# Nanobody variants against the IGFBP-2 thyroglobulin type-1 domain

The target was the thyroglobulin type-1 domain of pig insulin-like growth factor-binding protein 2.

Target sequence: RTPCQQELDQVLERISTMRLPDERGPLEHLYSLHIPNCDKHGLYNLKQCKMSLNGQRGECWCVNPNTGKLIQGAPTIRGDPEC

Starting nanobody, numbered sequentially: EVKLVESGGGLVQPGGSLRLSCAASGGVFAILTDGWYRQTPGKQRDLVADIDRKGKTDYGDSVKGRFTISRDNTKNTVYLQMNSLKPEDTAVYYCARLALEKDDGIITLELYWGQGTQVTVSS

The two are predicted to dock like this:
């Protein structure tokens, strides 16, 4: 039960009551959700990305693998930043 | 690859009943919400019913009390029981699955669609 795994469980619980989009809604408001990317050991992957839409990766940024906190000064880019 | 296949559509008289099935295949990281939409020519798809990850259901106003969504997790199948059918229920019905995928550590929110099944309510 690493911090990353705990955050993941909390997000999954939060979205467990998610409704399907109505006729007005594209999924745009849903992609603003961040689901933490945990590695196989339960640490945060150095690179975190917003959810992918239509096969296109959203913005990605670099984090401290133990805390998940943004590393200030590193770029947030659409694509693969070097972390 | 996730695949959703609807069945159970057809022609029925007003007041009749149909049961739609949506058989899902292909694994996902997590199933969030399943549901049914319907669409008439020239109009947008309307949400008919959905069932969330905890099993809580919701319905469009025009179908409340007549339609029941359910899910059988052992068969990976979602159902729509349609009773007291009316001509205005005529449409192509689509099942949909909102799910999480995980690929190479990246989590993706996806909405999957079936091919549709025609329901016609006519004298």
């Amino acid at each position: 039960r690493t911090p990353c795994q705990q955050e993941l469980d909390q997000v999954l619980e939060r979205i467990s009551t998610m409704r399907l989009p109505d006729e007005r809604g594209p999924l745009e408001h849903l992609y603003s959700l961040h689901i933490p990317n945990c590695d196989k050991h339960g640490l945060y992957n150095l690179k975190q990305c917003k959810m992918s839409l239509n096969g296109q990766r959203g913005e990605c940024w670099c984090v401290n693998p133990n805390t998940g906190k943004l590393i200030q000064g590193a770029p947030t880019i659409r694509g693969d930043p070097e972390c | 690859e996730v695949k959703l296949v609807e069945s159970g559509g057809g022609l029925v008289q007003p007041g009749g009943s149909l049961r739609l099935s949506c058989a899902a295949s292909g694994g996902v990281f997590a199933i969030l919400t399943d549901g049914w939409y319907r669409q008439t020519p020239g109009k947008q798809r309307d949400l008919v019913a959905d069932i969330d990850r905890k099993g809580k259901t919701d319905y469009g106003d025009s179908v409340k009390g007549r339609f029941t969504i359910s899910r059988d997790n052992t068969k990976n199948t979602v159902y729509l029981q349609m009773n007291s059918l009316k001509p205005e229920d005529t449409a192509v019905y689509y099942c949909a699955r909102l799910a999480l995928e995980k690929d190479d550590g990246i989590i993706t929110l996806e909405l999957y669609w079936g091919q549709g099944t025609q329901v016609t309510v006519s004298s």

All structures and binding effects here were computed, and confirming them would take experiments.

## Variant 1: T33→A/D52→Y/K102→Q

In the parent, CDR1 residue T33 hydrogen-bonded to the target's M18 backbone and touched L20. CDR2 residue D52 lay against target T17 and formed a salt bridge with R19, while CDR3 residue K102 grazed target C38.

The variant was predicted to bind more weakly and was dropped. It could not be placed reliably on the target, so its contacts were unknown. Trading a small, charge-paired aspartate for a bulky ring may have disturbed CDR2.

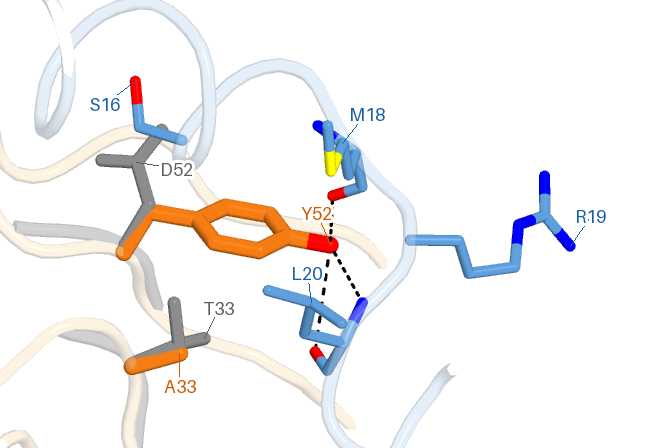
D52→Y and T33→A near target S16, M18, R19 and L20, with the parent overlaid on the new pose (old side chains gray, new ones orange, target residues blue). Only one of the repeated predictions is pictured each time, with dashes for its possible hydrogen bonds; the text counts only contacts that most of the models share.

## Variant 2: T33→Y/G105→Y/L109→Y

Tyrosines replaced T33, beside target M18 and L20, and two CDR3 residues: G105, whose backbone bonded to target N37, and L109, which touched target L30.

This set came out behind in the prediction, and the parent stayed. Y33 reached target L20, P21 and P26, Y105 hydrogen-bonded to target D80, and Y109 bonded to the target backbone at L27 and Y31. However, the binder shifted, losing D50's salt bridge to target R19 and R53's backbone bond to target S16. The rings probably gained their contacts at the expense of CDR2's fit.

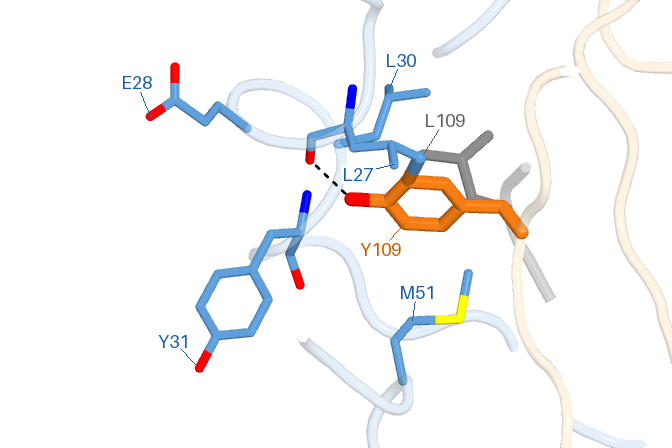
L109→Y among target L27, E28, L30, Y31 and M51.

## Variant 3: T33→A/D58→Y/K102→Q

D58 in CDR2 rested against target R19. T33 bonded to the target's M18 backbone, and K102 only brushed target C38.

Predicted to bind slightly more tightly, this variant became the parent. A33 gave up the hydrogen bond but still touched target L20, Y58 lay against target R19, and Q102 bonded to the target's C38 backbone. An aromatic face can suit arginine's flat guanidinium group, which may have helped. Variant 1 shared the other two mutations, so tyrosine appeared better placed at 58 than at 52.

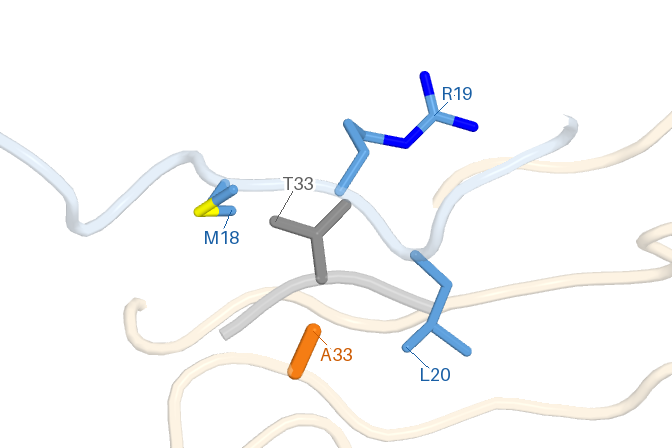
T33→A beside target M18, R19 and L20.

## Variant 4: D52→N/I106→T/L109→Q

D52 touched target T17. In CDR3, I106 met target C49 and R57, and L109 sat among target L27, L30 and M51.

The mutations were predicted to be about neutral and were not kept. N52 stayed on target T17 and T106 hydrogen-bonded to target R57, but Q109 only skimmed target M18 and L30. Binder L98 and L100 also lost hydrophobic contacts, so the new polar interactions may have just offset the lost packing.

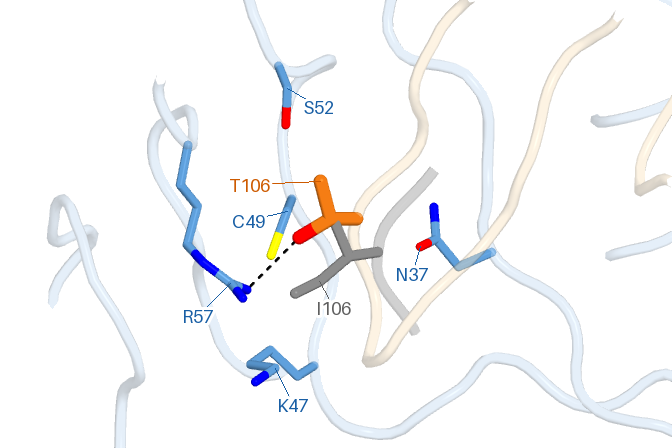
I106→T with target N37, K47, C49, S52 and R57.

## Variant 5: D52→N/K56→E/E101→I

D52 still lay against target T17, whereas K56 in CDR2 and E101 in CDR3 had no consistent partner.

The variant came out slightly ahead in the prediction and was carried forward. N52 kept the contact with target T17, E56 just reached that residue, and I101 made no lasting contact. The contacts did not explain the small gain.

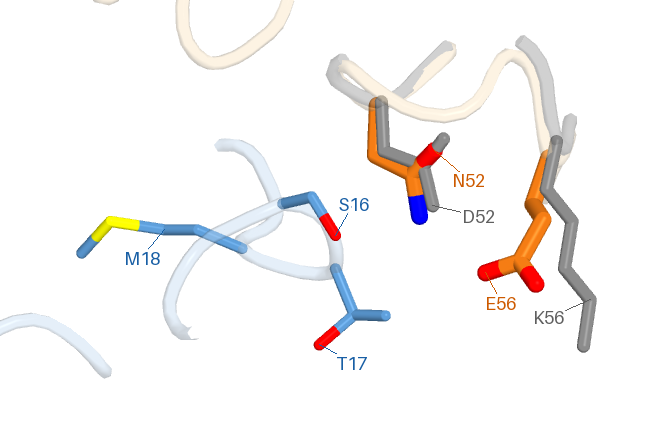
D52→N and K56→E near target S16, T17 and M18.

## Variant 6: V28→A/F29→L/L109→E

In CDR1, V28 had no regular contact and F29 leaned on target L8. L109 touched target L27, L30 and L53.

Together the mutations were predicted to stabilize the complex, and the variant became the parent. L29 only grazed target L8 and I35, and E109 kept target L30. Binder L32 gained target M18, while binder D104 lost both a salt bridge to target K47 and an unfavorable approach to target D80. A smaller residue at 29 may have let CDR1 settle better, although no mutation was tested alone.

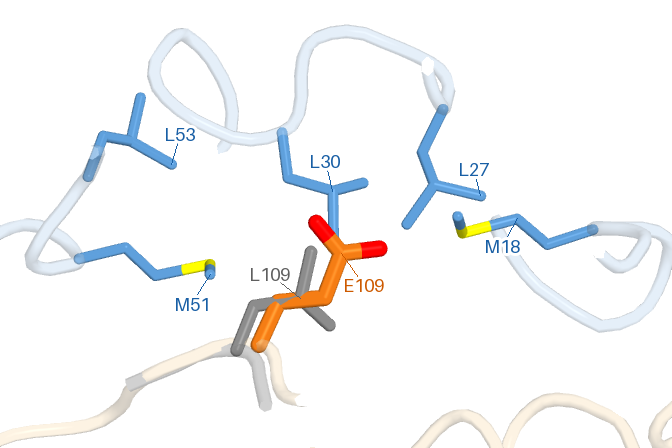
L109→E with target M18, L27, L30, M51 and L53.

## Variant 7: A33→M/R53→I/E109→M

A33 fitted against target R19 and L20, and E109 touched target L30. R53 in CDR2 lay along target L12 and S16, bonding to the latter backbone to backbone.

The prediction put this variant far behind, and it was discarded. M33 added target M18, and M109 spread over target L30, Y31 and M51. However, I53 scarcely reached target S16, and binder A30 and L32 lost contacts. Extra hydrophobic surface apparently could not make up for a looser hold on the target helix and the adjoining S16.

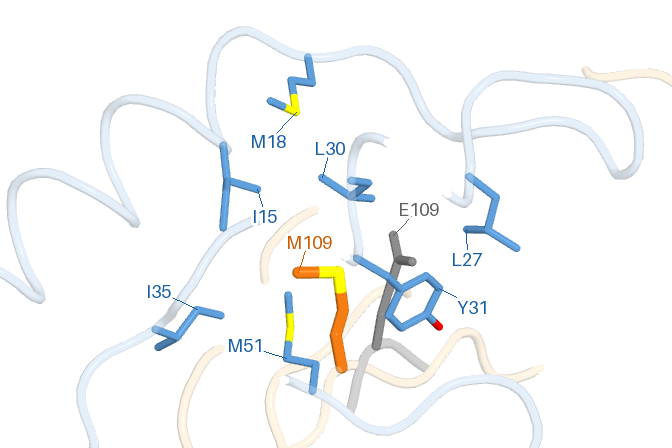
E109→M with target residues including L27, L30, Y31 and M51.

## Variant 8: A33→W/D34→W/K54→S

A33 sat against target R19 and L20, and its neighbor D34 brushed target L20. K54 in CDR2 touched target S16 and shared a backbone hydrogen bond with it.

These mutations were predicted to destabilize the complex greatly and were not retained. No dependable pose emerged. Adjacent tryptophans were probably too large for the space beside target L20.

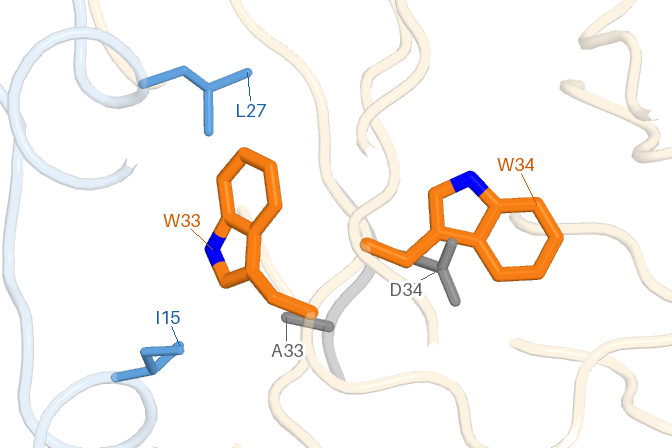
A33→W and D34→W with target I15 and L27, the parent overlaid on the new pose.

## Variant 9: L29→F/Y58→D/Q102→K

Three positions reverted to their starting residues. L29 had lightly touched target L8 and I35, Y58 had rested on target R19, and Q102 had skimmed target N37, C38 and N45.

The variant was predicted to bind far more weakly, so the parent stood. Each restored residue nevertheless found a partner: F29 met target L8, D58 formed a salt bridge with target R19, and K102 bonded to the target's C38 backbone. Meanwhile, binder A30, L32 and A33 lost target L12, M18 and R19, respectively. The larger F29 may have displaced CDR1.

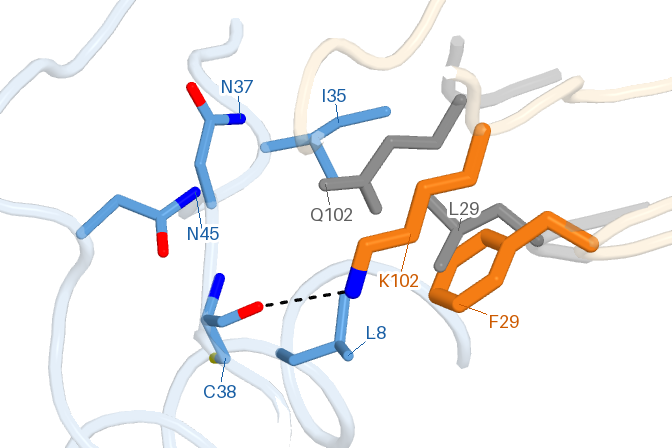
Q102→K and L29→F with target L8, I35, N37, C38 and N45.

## Variant 10: N52→Y/E56→L/L111→G

N52 touched target T17, which E56 only just reached. L111 in CDR3 rested on target P21.

The combination was predicted to be strongly deleterious and was set aside. As in variant 1, which also carried Y52, the pose was too uncertain to interpret. That suggested little room for a ring at 52, though removing the L111 side chain could also have contributed.

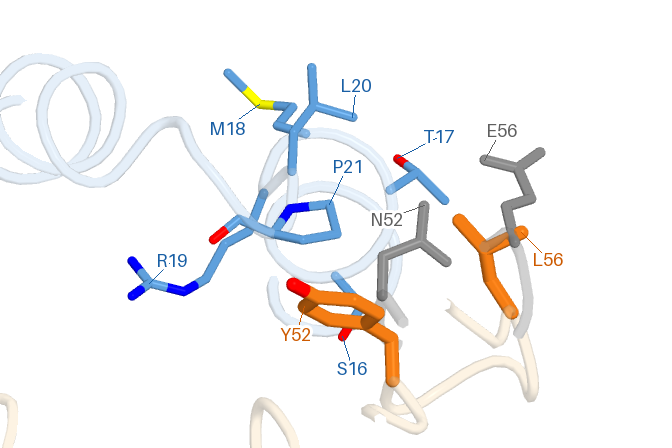
N52→Y and E56→L along target residues S16 to P21.

## Variant 11: I106→H/I107→V/E109→I

Within CDR3, I106 grazed target S52 and R57, I107 contacted target I35 and M51, and E109 touched target L30.

The variant came out about level in the prediction, leaving the parent in place. H106 hydrogen-bonded to target R57 and D80. V107 kept target I35 but lost M51, which binder I109 picked up. The new hydrogen bonds may have done little more than replace bonds to water.

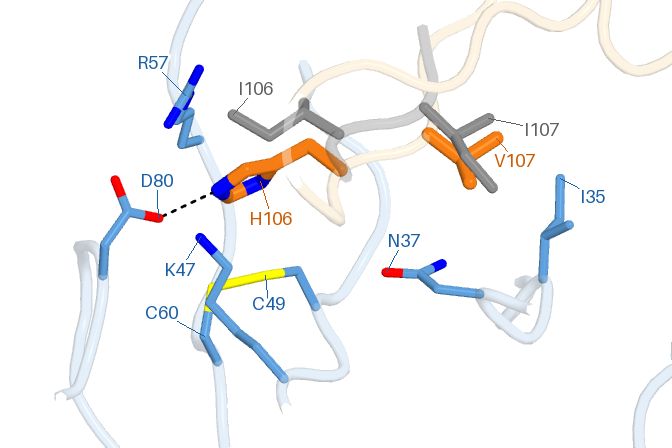
I106→H and I107→V with target residues including I35, C49, R57 and D80.

## Variant 12: L29→F/A33→V/E109→M

L29 was in faint contact with target L8 and I35, A33 abutted target R19 and L20, and E109 met target L30.

This variant was predicted to bind much more weakly and was dropped. F29 reached target L8, V33 added target M18, and M109 added target M51 and Y31. Binder R53 and K54, however, both lost their backbone bonds to target S16. Added bulk in CDR1 may have pushed CDR2 out of register.

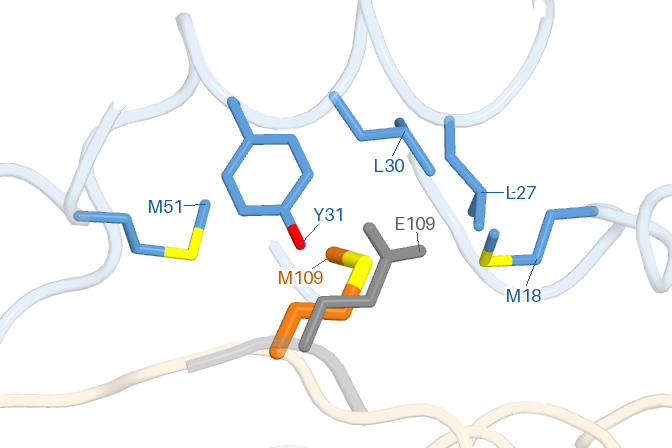
E109→M beside target M18, L27, L30, Y31 and M51.

## Variant 13: Y58→D/I106→V/E109→L

Y58 lay on target R19, I106 brushed target S52 and R57, and E109 touched target L30.

The set was predicted to be roughly neutral and was not adopted. D58 formed a salt bridge with target R19, V106 met target R57, and L109 contacted target L27, L30 and Y31. Binder L111 lost target P21, possibly offsetting these gains. Aspartate's acceptance at 58 suggested that variant 9 had suffered more from its other mutations.

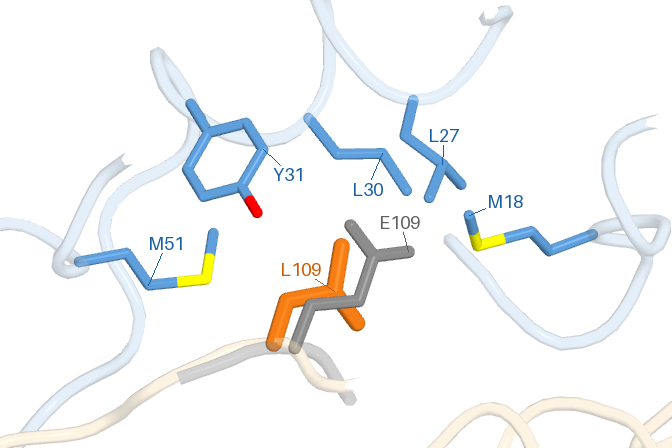
E109→L with target M18, L27, L30, Y31 and M51.

## Variant 14: L29→M/A33→M/K54→Q

L29 skimmed target L8 and I35, A33 sat against target R19 and L20, and K54 paired with the target's S16 backbone.

The mutations were predicted to destabilize the complex severely, and the parent was kept. Without a trustworthy pose, no contacts could be assigned. Crowding at 33 would fit the earlier variants, but that mutation was not isolated.

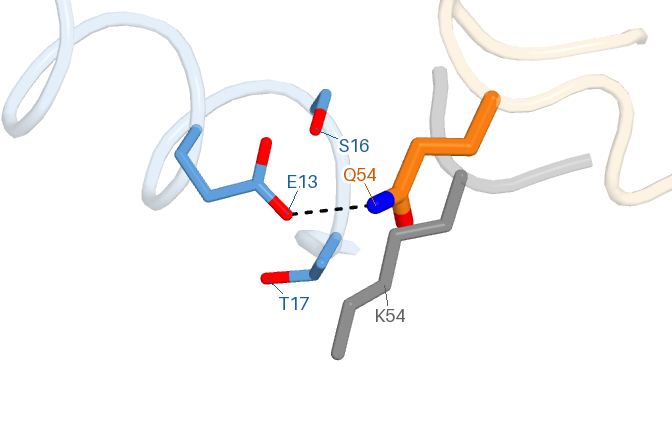
K54→Q near target E13, S16 and T17.

## The resulting design

Variant 6 was the best overall, carrying V28→A/F29→L/T33→A/D52→N/K56→E/D58→Y/E101→I/K102→Q/L109→E. It came out far ahead of the starting nanobody in the prediction, with moderate confidence in the modelled interface.

Final sequence: EVKLVESGGGLVQPGGSLRLSCAASGGALAILADGWYRQTPGKQRDLVADINRKGETYYGDSVKGRFTISRDNTKNTVYLQMNSLKPEDTAVYYCARLALIQDDGIITEELYWGQGTQVTVSS

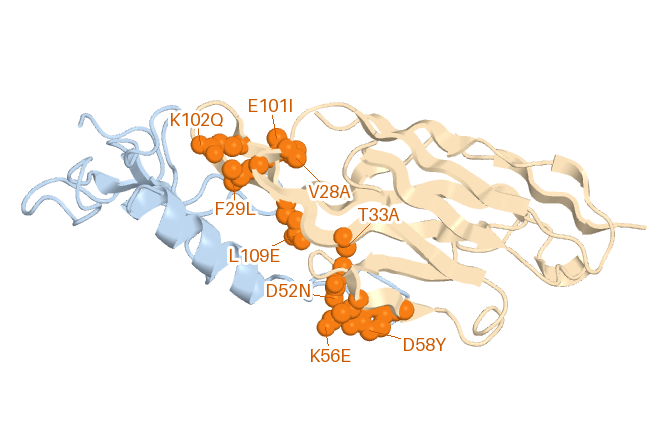
The final complex, with the target pale blue, the binder pale orange and side chains that differ from the start as orange spheres.

## What the predictions favored

The predictions favored a close fit along the target's S16–P21 loop. Binder D50 paired with target R19, the backbones of binder R53 and K54 bonded to target S16, and binder A33, Y37 and L47 surrounded target L20. Hydrophobic side chains extended the interface: L32 on target I15 and M18, L100 and I107 on target I35, and L111 on target P21. Binder L32, Y37, L47, D50 and L100 were never mutated, so their roles were inferred from the structures alone.

Among the mutated binder positions, the favored combination had alanine at 33, leucine rather than phenylalanine at 29, and a compact polar residue at 52. Position 58 accepted tyrosine or aspartate against target R19, and positions 106 and 109 tolerated both polar and hydrophobic residues.

Although mutations always came in groups, every variant with a larger residue than its parent's at 33, or with tyrosine at 52, fell behind in the prediction. So did those replacing R53 or K54 or carrying M109, though all of these also enlarged 33. Overall, the predictions favored preserving the backbone pairing with target S16 and the salt bridge from binder D50 over adding bulk to gain contacts.